Interviewer: What are the two sequences?

Designer: The target is a transcriptional regulator from Saccharothrix, possibly a single domain of it: MTGYTIRLRTIPFAKAMLLAGFRSDYVLSKAMGVNRTTVTRVRTGELNPGAAFVAGALTALSPLDFDDLFEIVRP

The starting binder is an antibody Fv, numbered sequentially along each chain: VH: QVQLQESGPGLVKPSETLSLTCAVSGYSVSSLKLWGWIRQPPGKGLEWIGSIYYNGTTNYNPSLKSRVTISVDTSKNQFSLKLSSVTAADTAVYYCAGTPDPLIPFDNWGQGTLVTVSS VL: QSVLTQPPSVSAAPGQKVTISCSGSSSNVDILFVSWYQQLPGTAPKLLIYDNNKRPSGIPDRFSGSKSGTSATLGITGLQTGDEADYYCGTILNFSERVFGGGTKLEIK

Predicted structure:
Amino acid sequence: MTGYTIRLRTIPFAKAMLLAGFRSDYVLSKAMGVNRTTVTRVRTGELNPGAAFVAGALTALSPLDFDDLFEIVRP
Amino acid sequence: QVQLQESGPGLVKPSETLSLTCAVSGYSVSSLKLWGWIRQPPGKGLEWIGSIYYNGTTNYNPSLKSRVTISVDTSKNQFSLKLSSVTAADTAVYYCAGTPDPLIPFDNWGQGTLVTVSS
Amino acid sequence: QSVLTQPPSVSAAPGQKVTISCSGSSSNVDILFVSWYQQLPGTAPKLLIYDNNKRPSGIPDRFSGSKSGTSATLGITGLQTGDEADYYCGTILNFSERVFGGGTKLEIK
């Protein structure tokens, strides 16, 4: 099995959200238009980022791009 | 290794536009994601002028914002600074700098070039 | 006046330890991630510390950083004559605005 998946860059993401003024998962979730529990689960590694999360993050944390916040990995 | 080199006139007359170019070598300009200009008046501290993200998004020091334009030219592997309506207060060593990660401070700096504003 | 306040100078003898402080000038300034730069005479600044306490590759561990609230400290142990330089703290405000402290001259006596 050589499939690719997306992982969150946990430390860069946490840093970016604080610098952008989003001081909690709740506040960030409102800016991203996703459920707070989705933000929490993605940040803890419990859930892989889906399309809504990726789009919401790139919108809320502009001008950061995909490579700043996410990585493509092959386990 | 990334190398940055400032170029431009060392003398600019008051009220004119200061114009500098930073040539990037060793890497594509798109490999460092954030580029910036920092200046230092003789004997004084560092002042951030502004930055440009590789996608063209700019951010400027609020105290200079009305006079600053930063742009990138990917075909020449360069980025530039224009500072309009200069006075003697704009005399400084001007540095270009870059970082591969916009969340990390500038870790690649040019040598700096002195620009003097004088009649 | 600068958003970040540093003492104008500090001095110490070779082999000693010195600390250099950096603080927000107002309680309304959030200082989340502090960096430190060394500027040797006639040269460009060199990054010593980022993210409050992290060293880039090639920076010896006798340089250290810490942060508490709105105050940050650069520590230098085993001082060498080559450490005589200006030291600047820096931070990112409002996501994209970058600021520097006024600088501290380290004199080795």

Interviewer: Where does it sit?

Designer: Across the target's helical residues Pro12, Lys15, Ala16, Leu18, Leu19 and Ala20, and a stretch from Leu61 to Asp68 that includes a loop. Nothing here has been made or tested, so structures and outcomes alike are computed. Each step is compared with the incumbent, the best design so far.

Interviewer: What happens with light-chain Asp30 to Asn and Leu32 to Pro?

Designer: The variant ranks worse. Neutral Asn gives up Asp's salt bridge with target Arg23, while Pro keeps target Leu18 but loses Leu19. Either loss could be responsible.

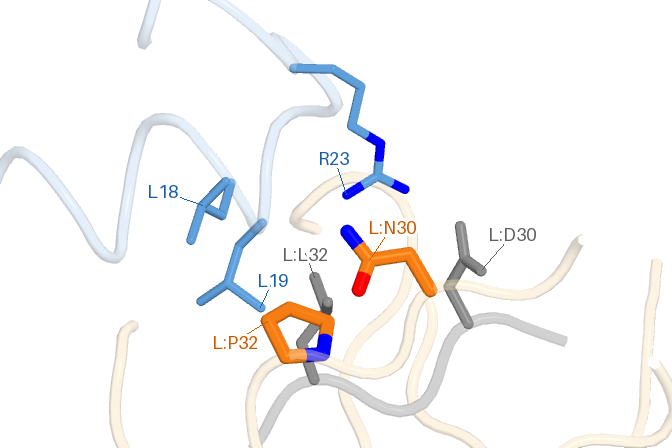
Light-chain Asp30 to Asn and Leu32 to Pro, with old side chains gray, new ones orange, and target Leu18, Leu19 and Arg23 blue. Here and below, any dashes link polar atoms that lie close in one sampled model; the text counts only contacts that most of the models share.

Interviewer: And heavy-chain Leu103 to Tyr with light-chain Leu32 to Trp?

Designer: Computed binding goes down sharply. Leu103, in CDR-H3, nestles among target Pro12, Lys15, Ala16 and Leu64, and hydrogen-bonds to Lys15 through a backbone contact. Tyr keeps that bond but loses Ala16 and Leu64, while Trp only grazes target Leu18 and Arg23. The rings may fit poorly.

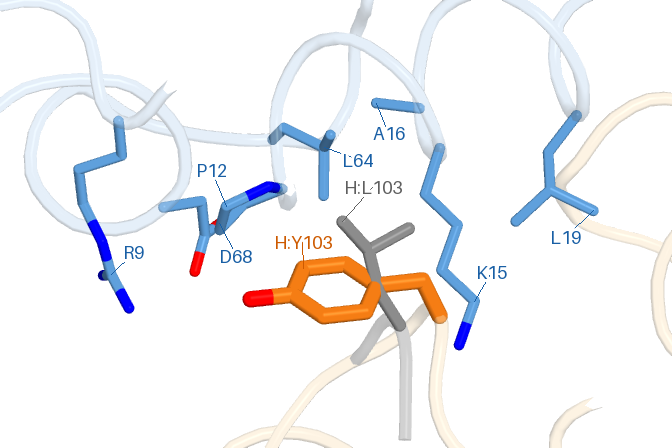
Heavy-chain Leu103 to Tyr beside target Pro12, Lys15, Ala16 and Leu64.

Interviewer: What about heavy-chain Ser28 to Pro, with light-chain Asn94 to Ser and Phe95 to Leu?

Designer: That ranks better and becomes the incumbent. Position 28 has no steady target contact, and 94 skims target Leu19 either way. Leu95, in CDR-L3, retains target Leu19, Ala20, Leu61 and Leu64 but loses Phe's contacts with Ala16 and Pro63 and its backbone bond to Leu19. The contacts don't explain the gain.

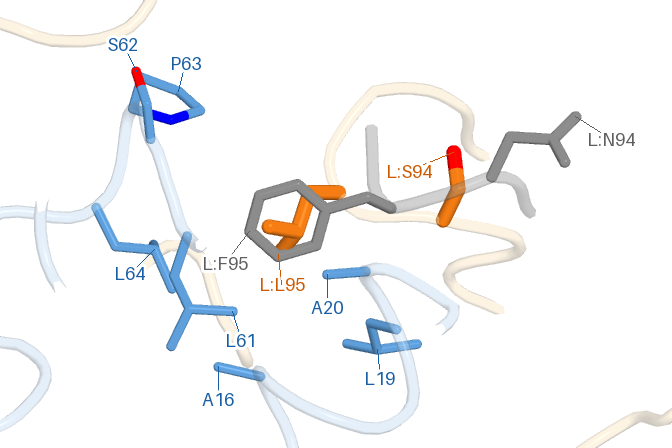
Light-chain Phe95 to Leu and Asn94 to Ser near target Leu19, Ala20, Leu61 and Leu64.

Interviewer: Light-chain Phe33 to Asn and Ser94 to Glu?

Designer: The pair is predicted to diminish binding greatly. Phe33, in CDR-L1, lies against target Lys15 and Leu19, whereas Asn reaches only Leu19. Glu94 adds a backbone hydrogen bond to Leu19, but a small polar group is probably a poor substitute for the ring's nonpolar surface.

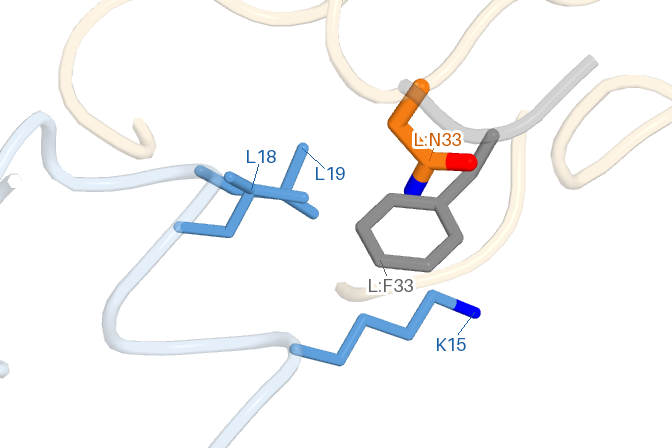
Light-chain Phe33 to Asn beside target Lys15, Leu18 and Leu19.

Interviewer: How do heavy-chain Asn55 to Leu and Thr57 to Tyr fare with light-chain Ser94 to Asn?

Designer: They rank worse. Tyr57 rests on target Pro63 as Thr did, Leu55 loses a faint touch there, and Asn94 still skims target Leu19. Light-chain Leu32 gains Leu19 as Ile92 loses it. No clear cause emerges.

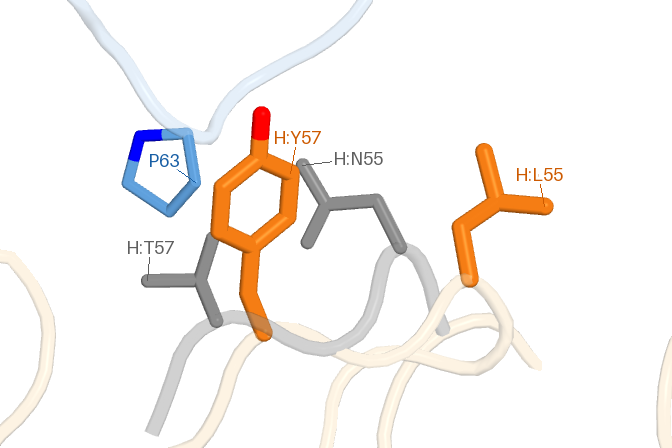
Heavy-chain Thr57 to Tyr and Asn55 to Leu near target Pro63.

Interviewer: Suppose we take heavy-chain Pro102 to Tyr and Leu103 to Trp, with light-chain Ser94 to Val.

Designer: That is predicted to bind far worse. Tyr102 trades target Asp68 for Pro63, Trp103 trades Pro12 for Leu19 and loses the bond to Lys15, and Val94 makes little contact. Heavy-chain Tyr53 gains a hydrogen bond to target Asp68, but Lys33 on that chain loses its salt bridge with Asp65. The bulky pair may displace the loop.

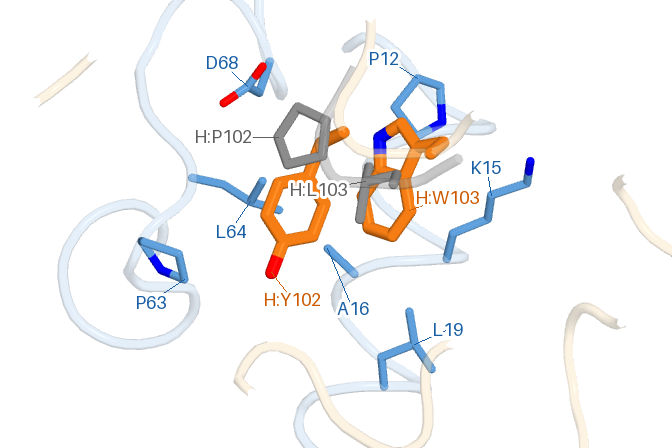
Heavy-chain Leu103 to Trp and Pro102 to Tyr among target Pro12, Lys15, Leu19, Leu64 and Asp68.

Interviewer: Heavy-chain Tyr53 to Phe and light-chain Leu95 to Phe?

Designer: Computed binding is about unchanged, so the incumbent stays. Phe53 covers target Pro63 as Tyr did, suggesting the hydroxyl matters little. Phe95 adds target Ala16 and Ser62, while heavy-chain Leu103 loses target Leu64. Either hydrophobic residue seems acceptable at 95.

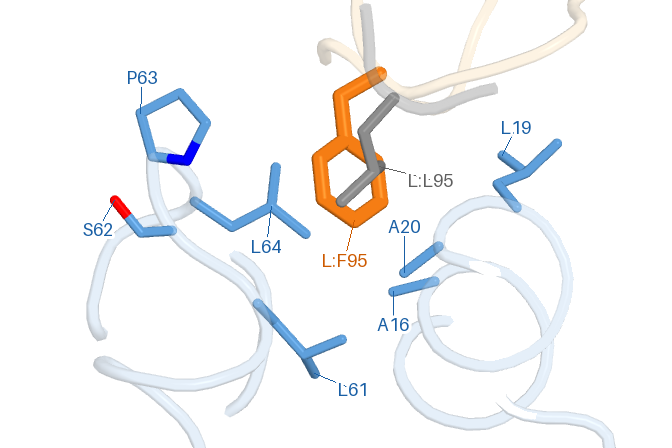
Light-chain Leu95 to Phe near target Ala16, Leu19, Ala20, Leu61 and Leu64.

Interviewer: What comes of heavy-chain Asn55 to Arg, Leu103 to Phe and Ile104 to Val?

Designer: The design ranks far worse. Arg55 gains a salt bridge with target Asp65, and Phe103 adds target Leu19. However, the backbone bond from 103 to target Lys15 disappears, as does the slight touch there from 104. Added contacts need not mean a better fit.

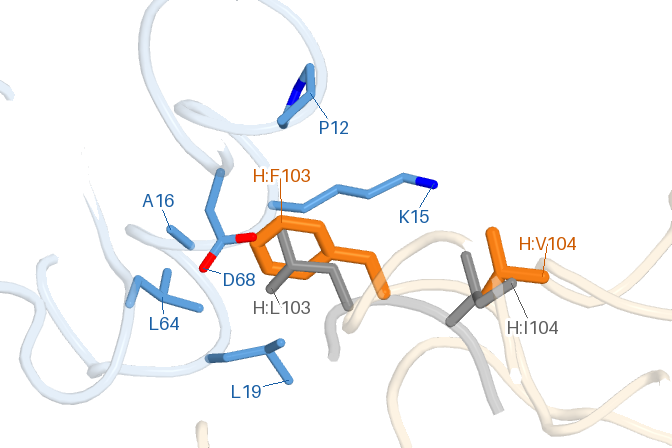
Heavy-chain Leu103 to Phe and Ile104 to Val near target Pro12, Lys15, Ala16, Leu19 and Leu64.

Interviewer: And heavy-chain Trp35 to Leu with Ile104 to Leu?

Designer: Computed binding goes up, and both changes carry forward. Position 35 has no steady target contact before or after, and 104 still just brushes target Lys15. Packing within the antibody might improve, but the interface shows no reason.

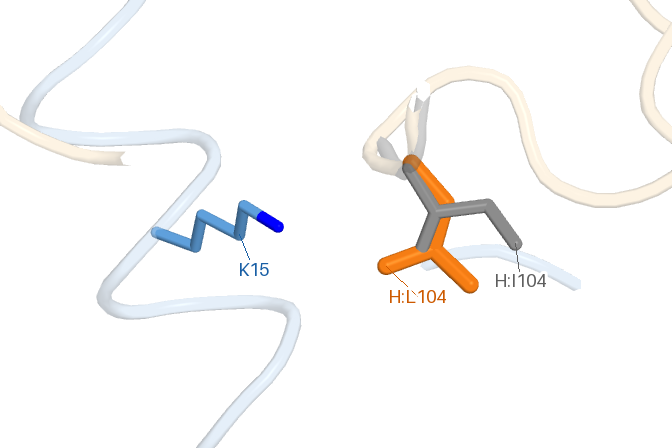
Heavy-chain Ile104 to Leu near target Lys15.

Interviewer: Heavy-chain Tyr54 to Ser, with light-chain Asp30 to Glu and Ser94 to Arg?

Designer: This step is predicted to diminish binding. Tyr54, in CDR-H2, leans on target Asp65 and hydrogen-bonds to it, while Ser hardly reaches. Glu30 loses the salt bridge with target Arg23 despite keeping the charge. Arg94 gains a backbone bond to target Leu19, apparently without compensating.

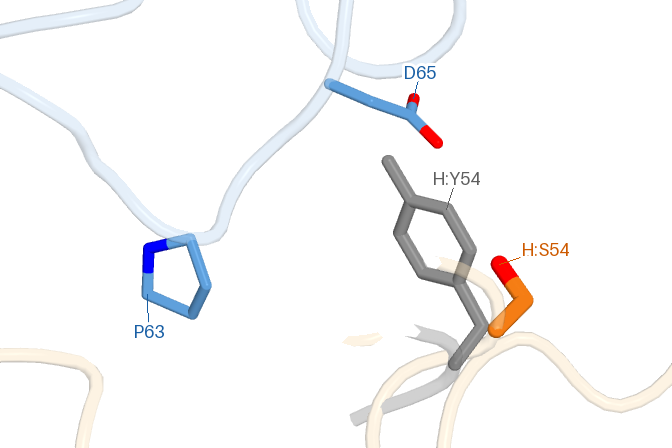
Heavy-chain Tyr54 to Ser near target Pro63 and Asp65.

Interviewer: What about heavy-chain Tyr54 to Lys and light-chain Asn52 to Ala?

Designer: They are predicted to boost binding, giving a new incumbent. Lys54 also gives up the hydrogen bond and only grazes target Asp65, so that bond looks dispensable. Positive charge may suit this acidic region even without a salt bridge. Position 52 has no steady contact either way, but could still contribute.

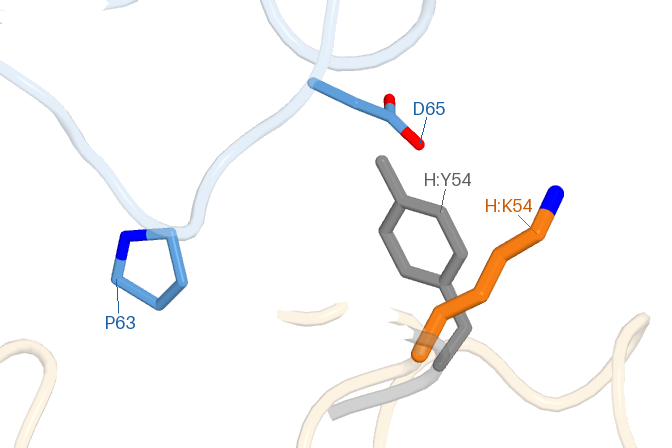
Heavy-chain Tyr54 to Lys near target Pro63 and Asp65.

Interviewer: Heavy-chain Leu103 to Glu and light-chain Ser94 to Ile?

Designer: Computed binding goes down steeply. Glu103 keeps the bond to target Lys15 and trades Leu64 for Leu19, while Ile94 stays peripheral. Heavy-chain Asp101 no longer sits near the like-charged target Asp68, but placing a carboxylate among nonpolar residues probably costs more than that saves.

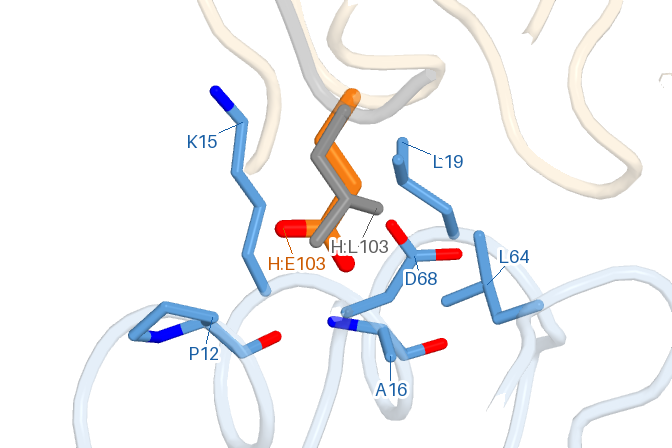
Heavy-chain Leu103 to Glu among target Pro12, Lys15, Ala16, Leu19 and Leu64.

Interviewer: How about heavy-chain Pro28 to Ser and Leu103 to Phe, with light-chain Ile92 to Pro?

Designer: That ranks much worse. Position 28 remains out of contact, and Pro92 still meets target Leu19. Phe103 extends to target Asp68 but again lacks the bond to Lys15. That loss could matter, as could proline's constraint on CDR-L3.

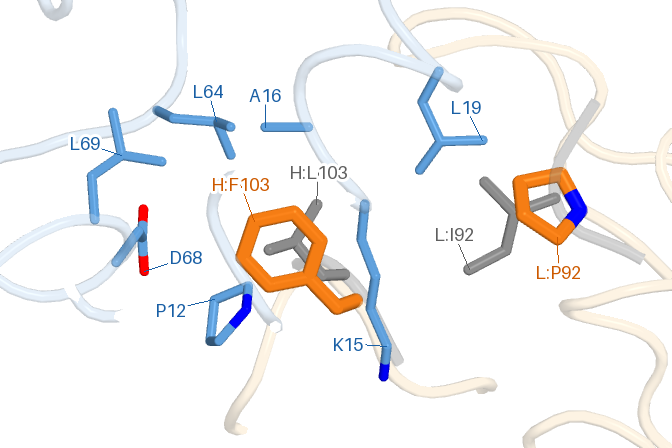
Heavy-chain Leu103 to Phe and light-chain Ile92 to Pro near target Lys15, Leu19, Leu64 and Asp68.

Interviewer: Light-chain Asp51 to Arg and Ile92 to Trp?

Designer: The variant is predicted to bind worse. Asp51, in CDR-L2, forms a salt bridge with target Lys15, whereas Arg reverses the charge and lies against target Ile11. Trp92 adds Lys15 to its Leu19 contact, but light-chain Phe33 loses Leu19. Both charge and crowding are plausible causes.

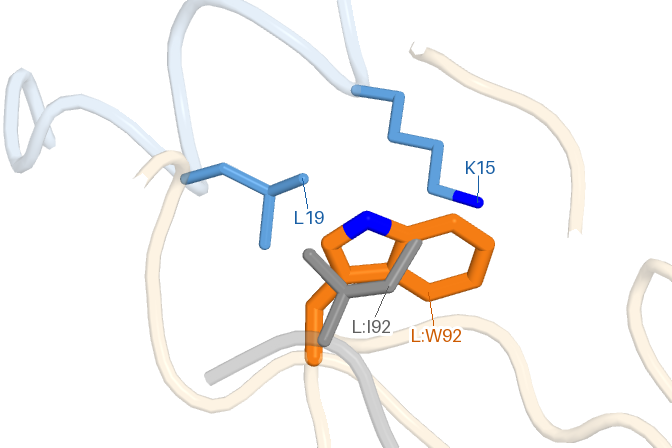
Light-chain Ile92 to Trp beside target Lys15 and Leu19.

Interviewer: And light-chain Phe33 to Gly, Ile92 to Thr and Ser94 to Val?

Designer: Computed binding goes down a long way. Gly has no side chain to cover target Lys15 and Leu19. Thr92 still meets Leu19 and Val94 still skims it, so the missing ring is the likeliest cause, as with Asn earlier.

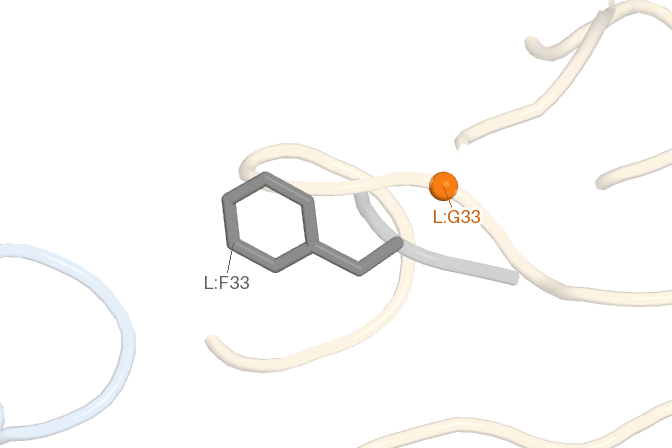
Light-chain Phe33 to Gly, with the old binder laid onto the new pose and no target residue close enough to draw.

Interviewer: Light-chain Ser94 to Tyr with Leu95 to Thr?

Designer: Together they rank far worse. In the incumbent, Leu95 sits against target Leu19, Ala20 and Leu64 and has a backbone bond to Leu19. Thr holds none of these, and Tyr94 merely brushes target Leu19, Ala20 and Gly21. Thr is probably too short and polar for this patch.

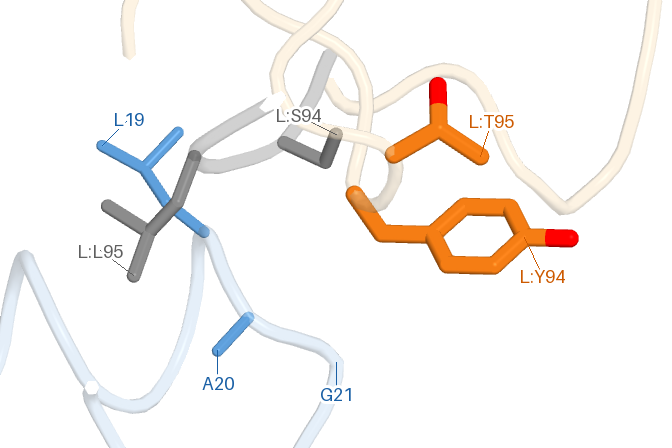
Light-chain Leu95 to Thr and Ser94 to Tyr near target Leu19, Ala20 and Gly21, with the old binder laid onto the new pose.

Interviewer: What follows from heavy-chain Lys33 to Tyr, Asn55 to Trp and Pro102 to His?

Designer: The combination ranks far worse, and its placement is too uncertain to read new contacts. It removes Lys33, which forms salt bridges with target Asp65 and Asp68, and Pro102, which rests on Leu64 and Asp68. Asn55 only skirts target Ser62 and Pro63. Lost charge and added bulk are both suspects.

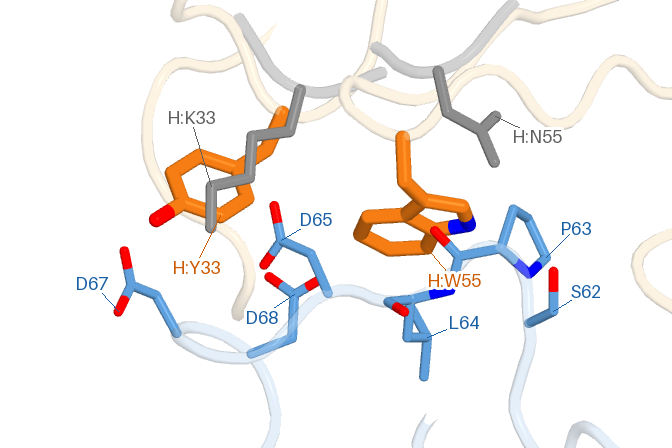
Heavy-chain Asn55 to Trp and Lys33 to Tyr near target Pro63, Asp65 and Asp68, with the variant laid onto the earlier design's pose.

Interviewer: Heavy-chain Leu103 to Phe with light-chain Asp51 to Gly?

Designer: This is predicted to bind worse. Target Lys15 loses both the backbone bond from 103 and the salt bridge from 51, and light-chain Leu95 loses target Ala20 and its bond to Leu19. Gains elsewhere, including a salt bridge from heavy-chain Lys33 to target Asp67, seem insufficient.

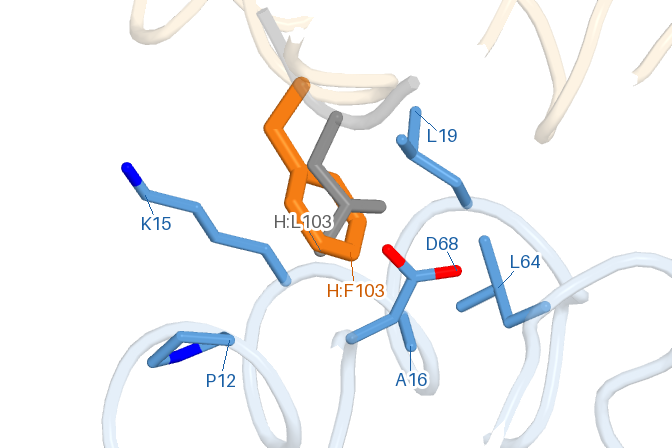
Heavy-chain Leu103 to Phe among target Pro12, Lys15, Ala16, Leu19 and Leu64.

Interviewer: Which design comes out best?

Designer: The one carrying heavy-chain Ser28 to Pro, Trp35 to Leu, Tyr54 to Lys and Ile104 to Leu, with light-chain Asn52 to Ala, Asn94 to Ser and Phe95 to Leu. It ranks far better than the start, with a confidently predicted interface: VH: QVQLQESGPGLVKPSETLSLTCAVSGYPVSSLKLLGWIRQPPGKGLEWIGSIYKNGTTNYNPSLKSRVTISVDTSKNQFSLKLSSVTAADTAVYYCAGTPDPLLPFDNWGQGTLVTVSS VL: QSVLTQPPSVSAAPGQKVTISCSGSSSNVDILFVSWYQQLPGTAPKLLIYDANKRPSGIPDRFSGSKSGTSATLGITGLQTGDEADYYCGTILSLSERVFGGGTKLEIK

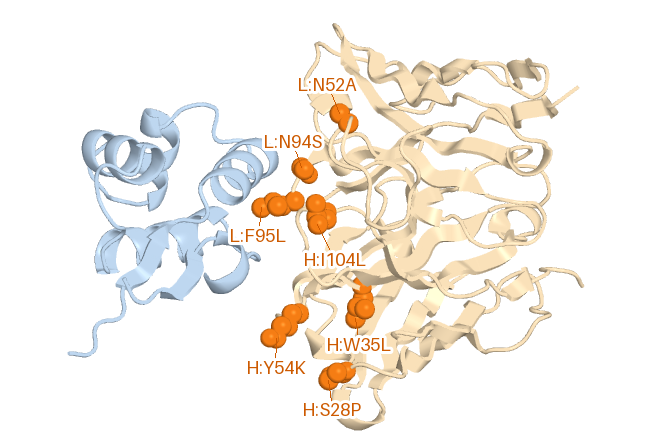
The final complex, with the target pale blue, the binder pale orange and side chains that differ from the start as orange spheres.

Interviewer: So what does this target want?

Designer: The predictions favor nonpolar cover over target Pro12, Ala16, Leu19, Ala20 and Leu64. That means Leu at heavy-chain 103 beside Pro102, and light-chain Phe33, Ile92 and either Leu or Phe at 95. Heavy-chain Tyr53 and Thr57 cover target Pro63. Around these, they favor complementary charges: light-chain Asp51 for target Lys15, and heavy-chain Lys33, perhaps helped by Lys54, for target Asp65 and Asp68.

No change is tested alone, so individual roles remain inferences, and the gains come largely at positions with little contact. Still, the predictions argue against aromatic or acidic residues at heavy-chain 103, small or polar ones at light-chain 33 and 95, and giving up the salt bridge to target Lys15.